Student: A loop of this target holds an aspartate right after two leucines, an acid beside a greasy patch. How does a binder meet it? The target is a DUF2849 domain-containing protein from Saccharibacter.

Target sequence: MKRLSHLSPDECVLLTAARLLDGRIVWRGQDGRWFDRVAQATCLTAEESAAALEEATAQAARQGVMGVYPVVARKGAPPQPVSMKEHIRAFGPTVHPEFSYAPQPEASS

Starting minibinder: SHKELFIILMNRIKDPKERERVGLNTMTNIFPAEIDDDKFSAKEILEKFLQGLKLLQKFLKNGDPPEVFLEKFMKLIQ

Modelled complex:
Amino acid sequence: MKRLSHLSPDECVLLTAARLLDGRIVWRGQDGRWFDRVAQATCLTAEESAAALEEATAQAARQGVMGVYPVVARKGAPPQPVSMKEHIRAFGPTVHPEFSYAPQPEASS
Amino acid sequence: SHKELFIILMNRIKDPKERERVGLNTMTNIFPAEIDDDKFSAKEILEKFLQGLKLLQKFLKNGDPPEVFLEKFMKLIQ
């Protein structure tokens, strides 16, 4: 559910898209780049989000992404999308490890 | 659209591991775009996504056209 005009003080806006090449879910972060991990997303204020969304949408084709849209999240490290459907998009379903696409890059050290 | 991307990529990619990765990516983009979260609780949304994963797993193993998967998936989440 999109509630950009009613953000709580602990909420922010993330921008997300899908990479055209392989459908990879990406998050807009520093310097307007797209990153694979929601932890790398810029937490925007509601005021910042409108201009950022417009800029990201204009650059999307050149950057190889589609479907740029805003997601409300609770601030944190990583930020936590507030809706279940967007939480699943960001982190995958946590109760079924065989379906998780975020294999742990466990440092063996 | 994300559904069109799913069809294009599933028809293009032949390697089974890549098809699985990409199929999950694109299904996961379709899901939040199409599910009406005003109709379902958070628990129901999670359950529907998990059922969608089972549909995807069957599709990847049985060679159905991607359009058949999408028809079943859309019925599941509406």
């Amino acid at each position: 559910m999109k509630r950009l005009s009613h953000l709580s003080p602990d909420e922010c806006v993330l921008l997300t898209a899908a990479r055209l090449l392989d459908g990879r879910i990406v998050w807009r972060g520093q310097d307007g780049r797209w990153f694979d991990r929601v932890a790398q997303a810029t937490c925007l204020t509601a005021e910042e989000s409108a201009a950022a969304l417009e800029e990201a949408t204009a650059q999307a084709a050149r950057q190889g992404v589609m479907g740029v849209y805003p997601v409300v999240a609770r601030k944190g490290a990583p930020p936590q999308p507030v809706s279940m459907k967007e939480h699943i998009r960001a982190f995958g379903p946590t109760v079924h490890p065989e379906f998780s696409y975020a294999p742990q890059p466990e440092a063996s050290s | 659209s994300h559904k069109e991307l799913f069809i294009i990529l599933m028809n293009r990619i032949k390697d089974p591991k890549e098809r699985e990765r990409v199929g999950l990516n694109t299904m996961t983009n379709i899901f939040p775009a199409e599910i009406d979260d005003d109709k379902f609780s958070a628990k129901e949304i999670l359950e529907k996504f998990l059922q969608g994963l089972k549909l995807l797993q069957k599709f990847l193993k049985n060679g159905d056209p991607p359009e058949v998967f999408l028809e079943k998936f859309m019925k599941l989440i509406q």

Tutor: That is target D22, which forms a salt bridge with binder R21. The binder's second helix continues past target K85 and R89, while its third covers target M84, I88 and P93. All structures and binding effects here are predicted by computation, not measured.

Student: What does the first round's substitution, F49Y in the third helix, do?

Tutor: It ranks higher and becomes the current lead. Either ring rests against target I88 and P93. Tyrosine adds a hydroxyl, but no new contact explains the gain.

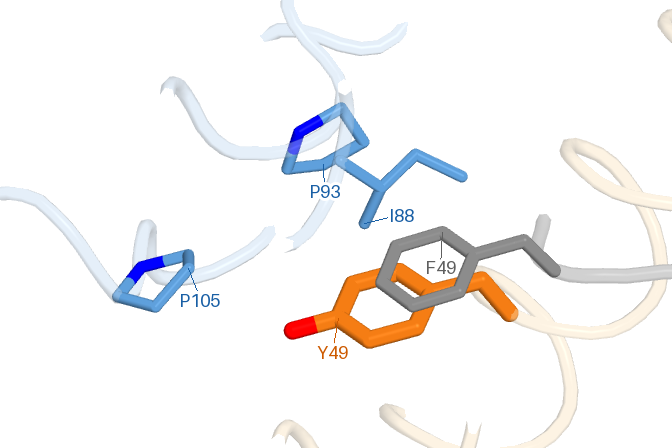
F49Y near target I88 and P93, with the old side chain gray, the new one orange and target residues blue. Here and below, any dashes link polar atoms that lie close in one sampled model; some don't hold up in repeat predictions, and the text doesn't count them.

Student: And H2W with N29M?

Tutor: The pair ranks far lower. Tryptophan extends the contact with target M66 to A18 and G67. Methionine, however, gives up asparagine's hydrogen bonds to the target's G23 backbone and R89, though its own backbone bonds to R89. That trade may be costly, but either substitution could be responsible.

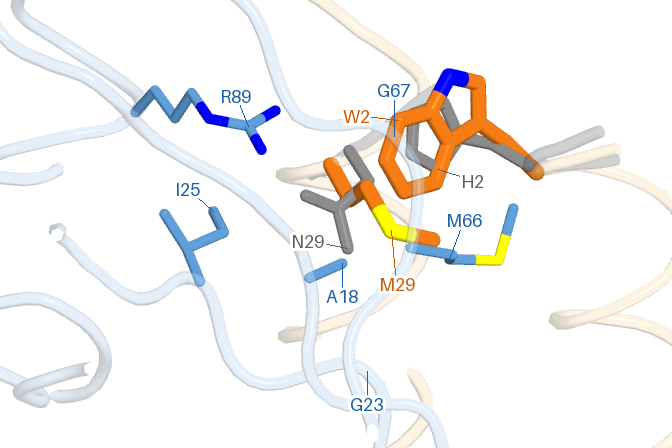
N29M and H2W with target A18, G23, M66 and R89.

Student: What about D37N with Y49F?

Tutor: Far lower than the current lead. Both keep their target neighbours, K85 for position 37, and I88 and P93 for 49. Undoing the tyrosine probably hurts, and removing a negative charge beside K85 may add to that.

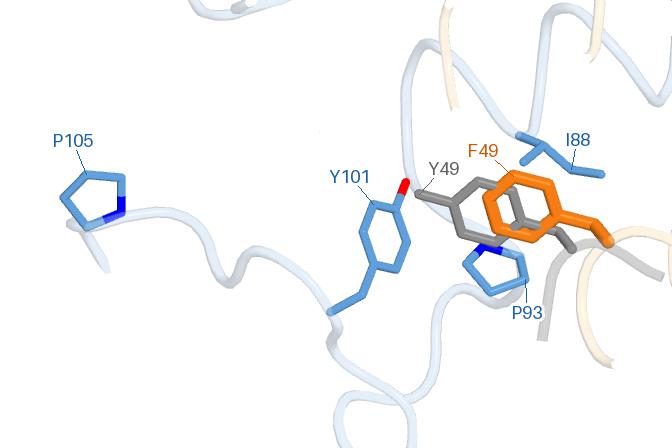
Y49F beside target I88 and P93.

Student: Can the second helix take F31D?

Tutor: That ranks far lower, with no reliable binding arrangement predicted. The phenylalanine only grazes target I88, so perhaps it supports the binder's own fold, a job ill suited to a small, charged residue.

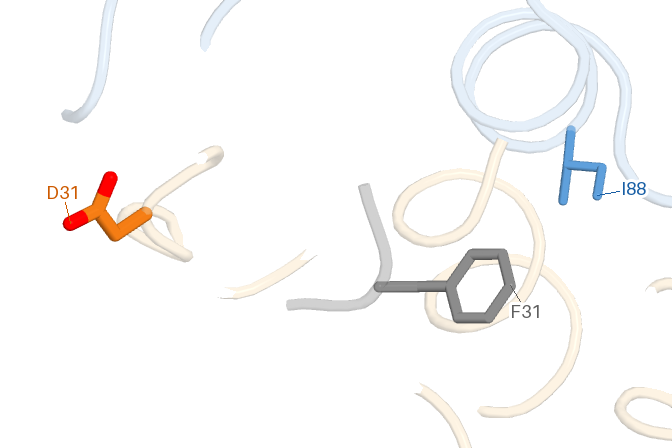
F31D, overlaid on the earlier design's pose, near target I88.

Student: How does L5I fare in the first helix?

Tutor: It ranks lower. Leucine brushes target R19, L20, G23 and M66, whereas isoleucine settles against M66. Branching nearer the backbone may suit this spot or the helix less well.

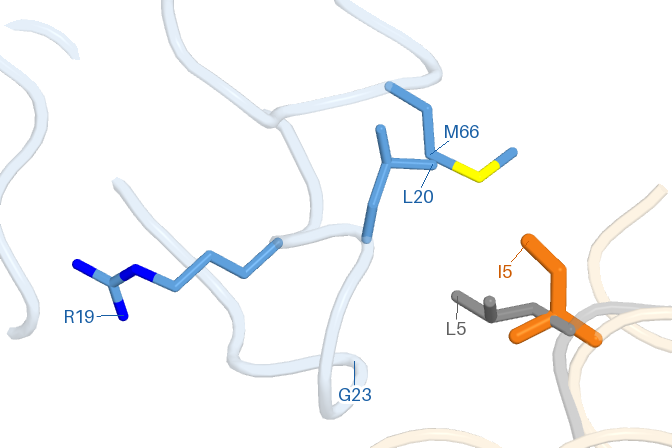
L5I among target R19, L20, G23 and M66.

Student: What happens with P32L and D37G?

Tutor: The design ranks far lower. Leucine adds target I88 to proline's contacts with K85 and R89, but glycine lets go of K85. The binder shifts, pulling its T28 off target I25 and R89 and breaking its N29 hydrogen bond to R89. Extra bulk or a looser loop could be the cause.

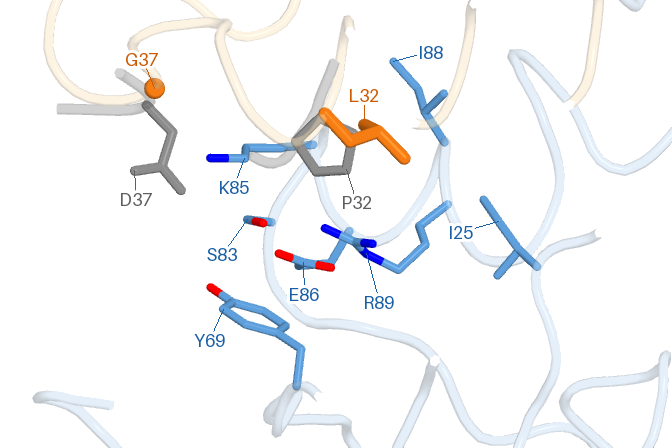
P32L and D37G around target K85, I88 and R89.

Student: And N25K together with L50Y?

Tutor: They rank far lower, and the complex cannot be modelled with confidence. In the current lead, N25 hydrogen-bonds to the target's D22 backbone beside G23 and R24, while L50 meets target P93 and F99. Lysine might be repelled by R24, or tyrosine might be too large.

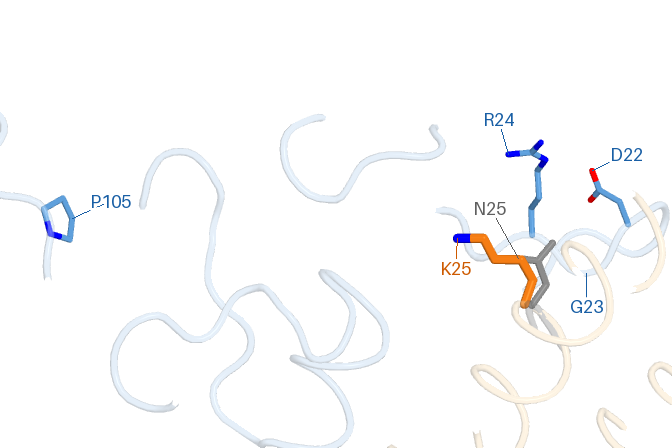
N25K by target D22, G23 and R24.

Student: What of V22K with D37E?

Tutor: This round also ranks far lower, without a trustworthy pose. Binder V22 sits against target D22, and binder D37 against target K85. Both new side chains have complementary charges, yet may be too long.

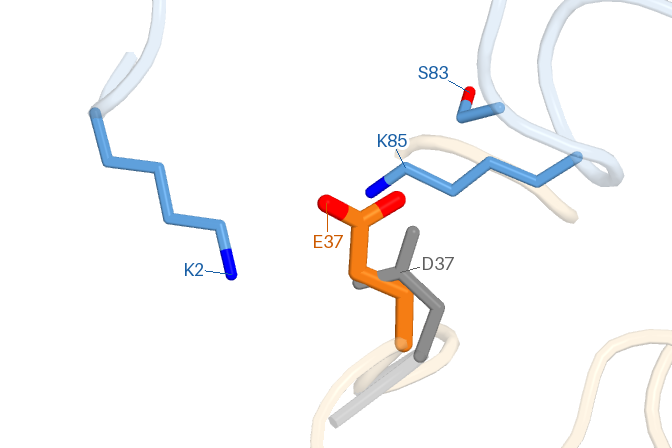
D37E near target S83 and K85.

Student: What does R21L do in the second helix?

Tutor: It ranks lower. Arginine's salt bridge to target D22 disappears and leucine finds no lasting partner, suggesting that the charge pair helps.

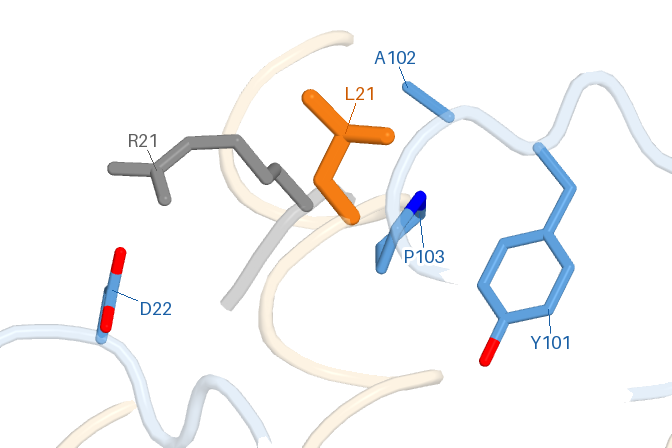
R21L next to target D22.

Student: Suppose V22K comes with A42V?

Tutor: The result is a far lower rank and no dependable pose. Valine could crowd target M84, which the alanine touches. V22K is shared with the earlier failed pair, making it a suspect, though it never appears alone.

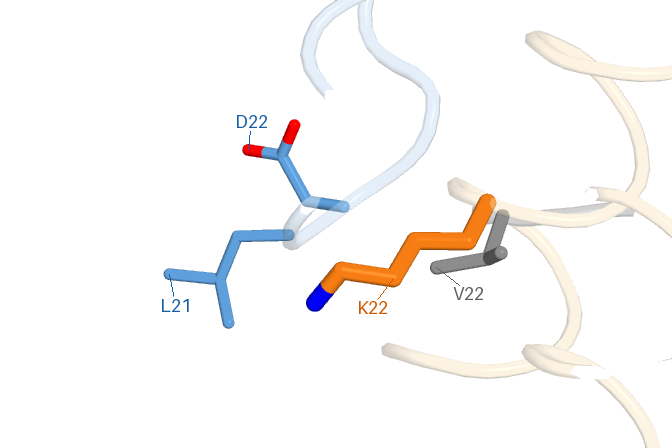
V22K beside target L21 and D22.

Student: And S1I, at the binder's tip?

Tutor: Lower than the current lead. Isoleucine makes fuller contact with target M66 than serine does, so the contacts don't account for the decline.

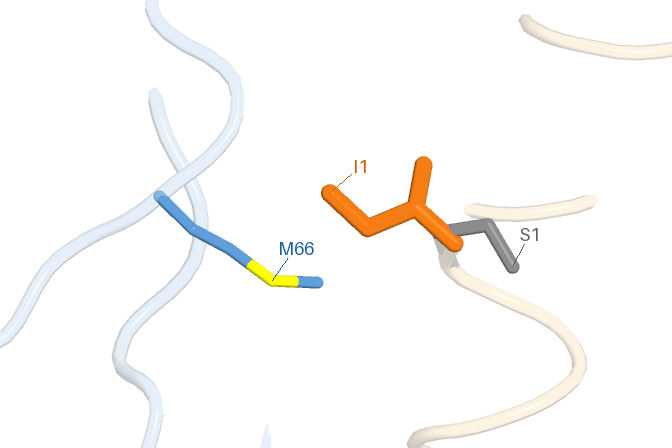
S1I with target M66.

Student: How about L9R with L46A?

Tutor: This pair ranks higher, and both carry forward. In the first helix, arginine exchanges leucine's contacts with target L21 and D22 for a hydrogen bond to the target's L20 backbone. In the third, alanine touches target M84 instead of P93 and F99. A positive charge near D22 plausibly helps, but the credit cannot be divided.

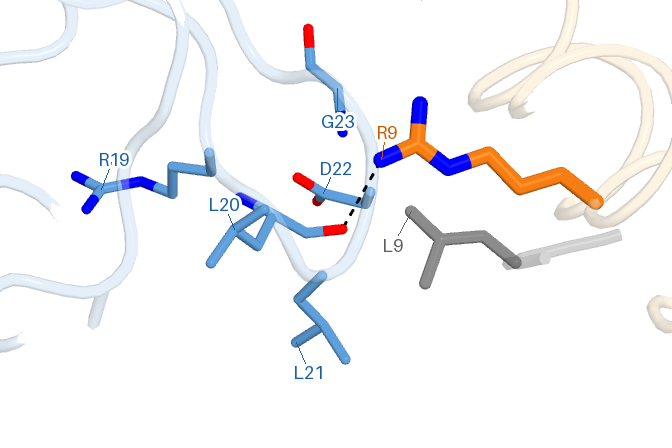
L9R along target L20, L21 and D22.

Student: What follows from R9H and L53V?

Tutor: The rank falls far lower. Histidine keeps the hydrogen bond to target L20 and adds one to the L21 backbone, but is mostly uncharged. Valine loses leucine's contact with target P93, and binder L5 leaves target M66. Added hydrogen bonds evidently guarantee nothing.

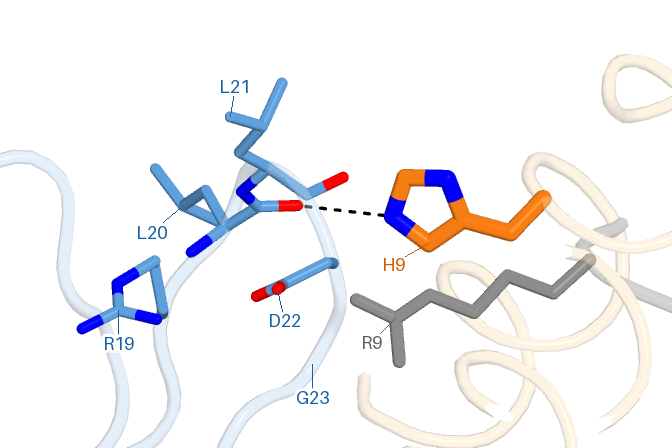
R9H along target L20, L21 and D22.

Student: And F31Y with A46M?

Tutor: It ranks about level, so the current lead stays. Tyrosine skims target I88 just as phenylalanine does. Methionine reaches beyond target M84 to I88 and P93, without a net benefit for the pair.

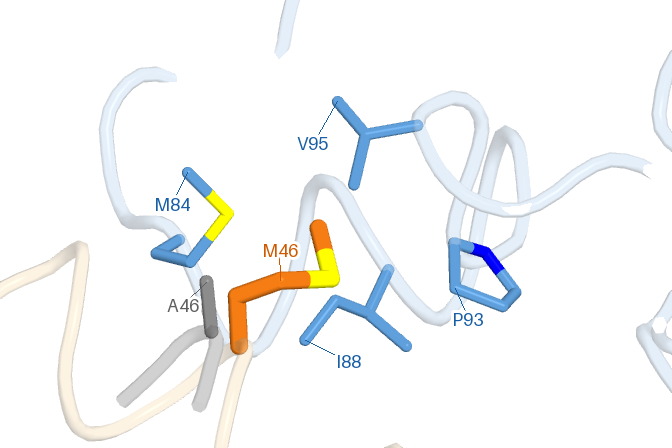
A46M among target M84, I88 and P93.

Student: What about N29V with A46W?

Tutor: That combination ranks far lower. Valine touches target I25 but cannot make asparagine's hydrogen bonds to G23 and R89. Tryptophan spreads over target M84, I88 and G92, while binder P32 loses its backbone bond to target K85. Lost bonds, crowding or both may be to blame.

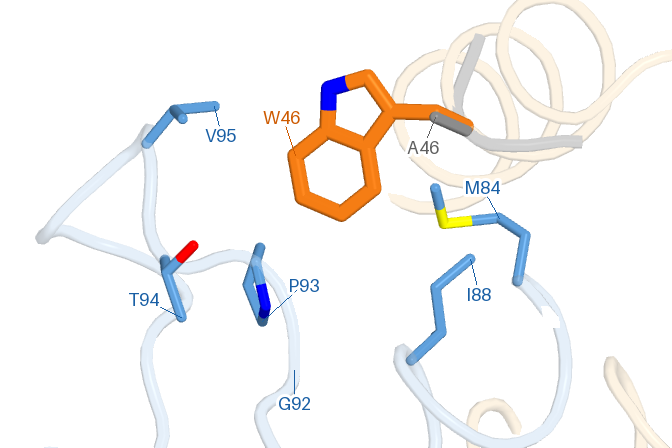
A46W among target M84, I88 and G92.

Student: And P32S with A46L?

Tutor: Together they rank higher and become the current lead. Serine keeps the backbone hydrogen bond to target K85 and the contact with R89, and may relax the helix. The restored leucine spans target M84, P93 and V95, where alanine meets only M84. Either could supply the gain.

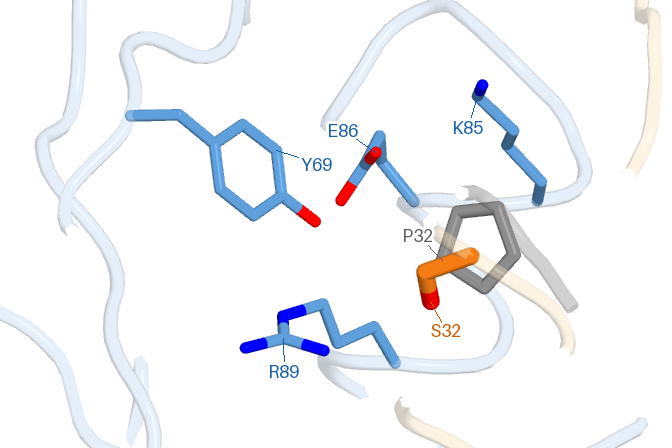
P32S near target K85 and R89.

Student: Which design comes out best overall?

Tutor: That last one. It carries L9R, P32S and F49Y, ranks far higher than the start, and has a confidently predicted interface.

Final sequence: SHKELFIIRMNRIKDPKERERVGLNTMTNIFSAEIDDDKFSAKEILEKYLQGLKLLQKFLKNGDPPEVFLEKFMKLIQ

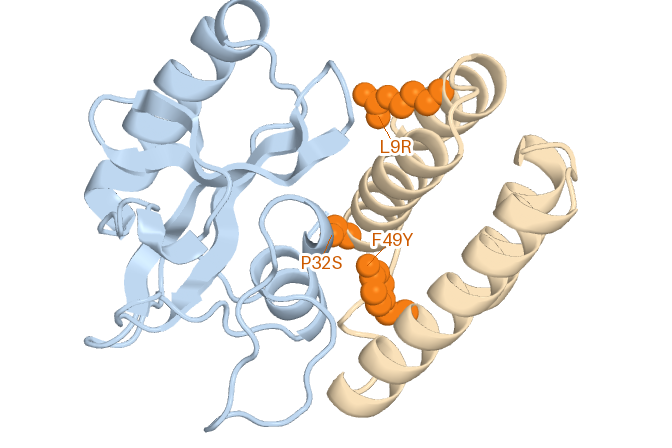
The final complex, with the target pale blue, the binder pale orange and side chains differing from the start as orange spheres.

Student: So what does this target want from a binder?

Tutor: Along the target's L20 to G23 loop, the predictions favor polar partners: binder R21 for the salt bridge, and R9, N25 and N29 for hydrogen bonds to the backbone, with N29 also engaging target R89. Near target K85, the best design has a small serine at 32 and aspartate at 37.

Over target M84, I88, P93 and V95, they favor a largely hydrophobic face of binder A42, I45, L46 and L50, with tyrosine preferred to phenylalanine at 49. They also favor keeping leucine at 5 and an aromatic ring at 31.

They disfavor isoleucine at 1 or 5, leucine at 21 and aspartate at 31. Lysine at 22 or 25, hydrophobic replacements at 29 and changes at 37 also look risky, though that evidence comes only from paired substitutions.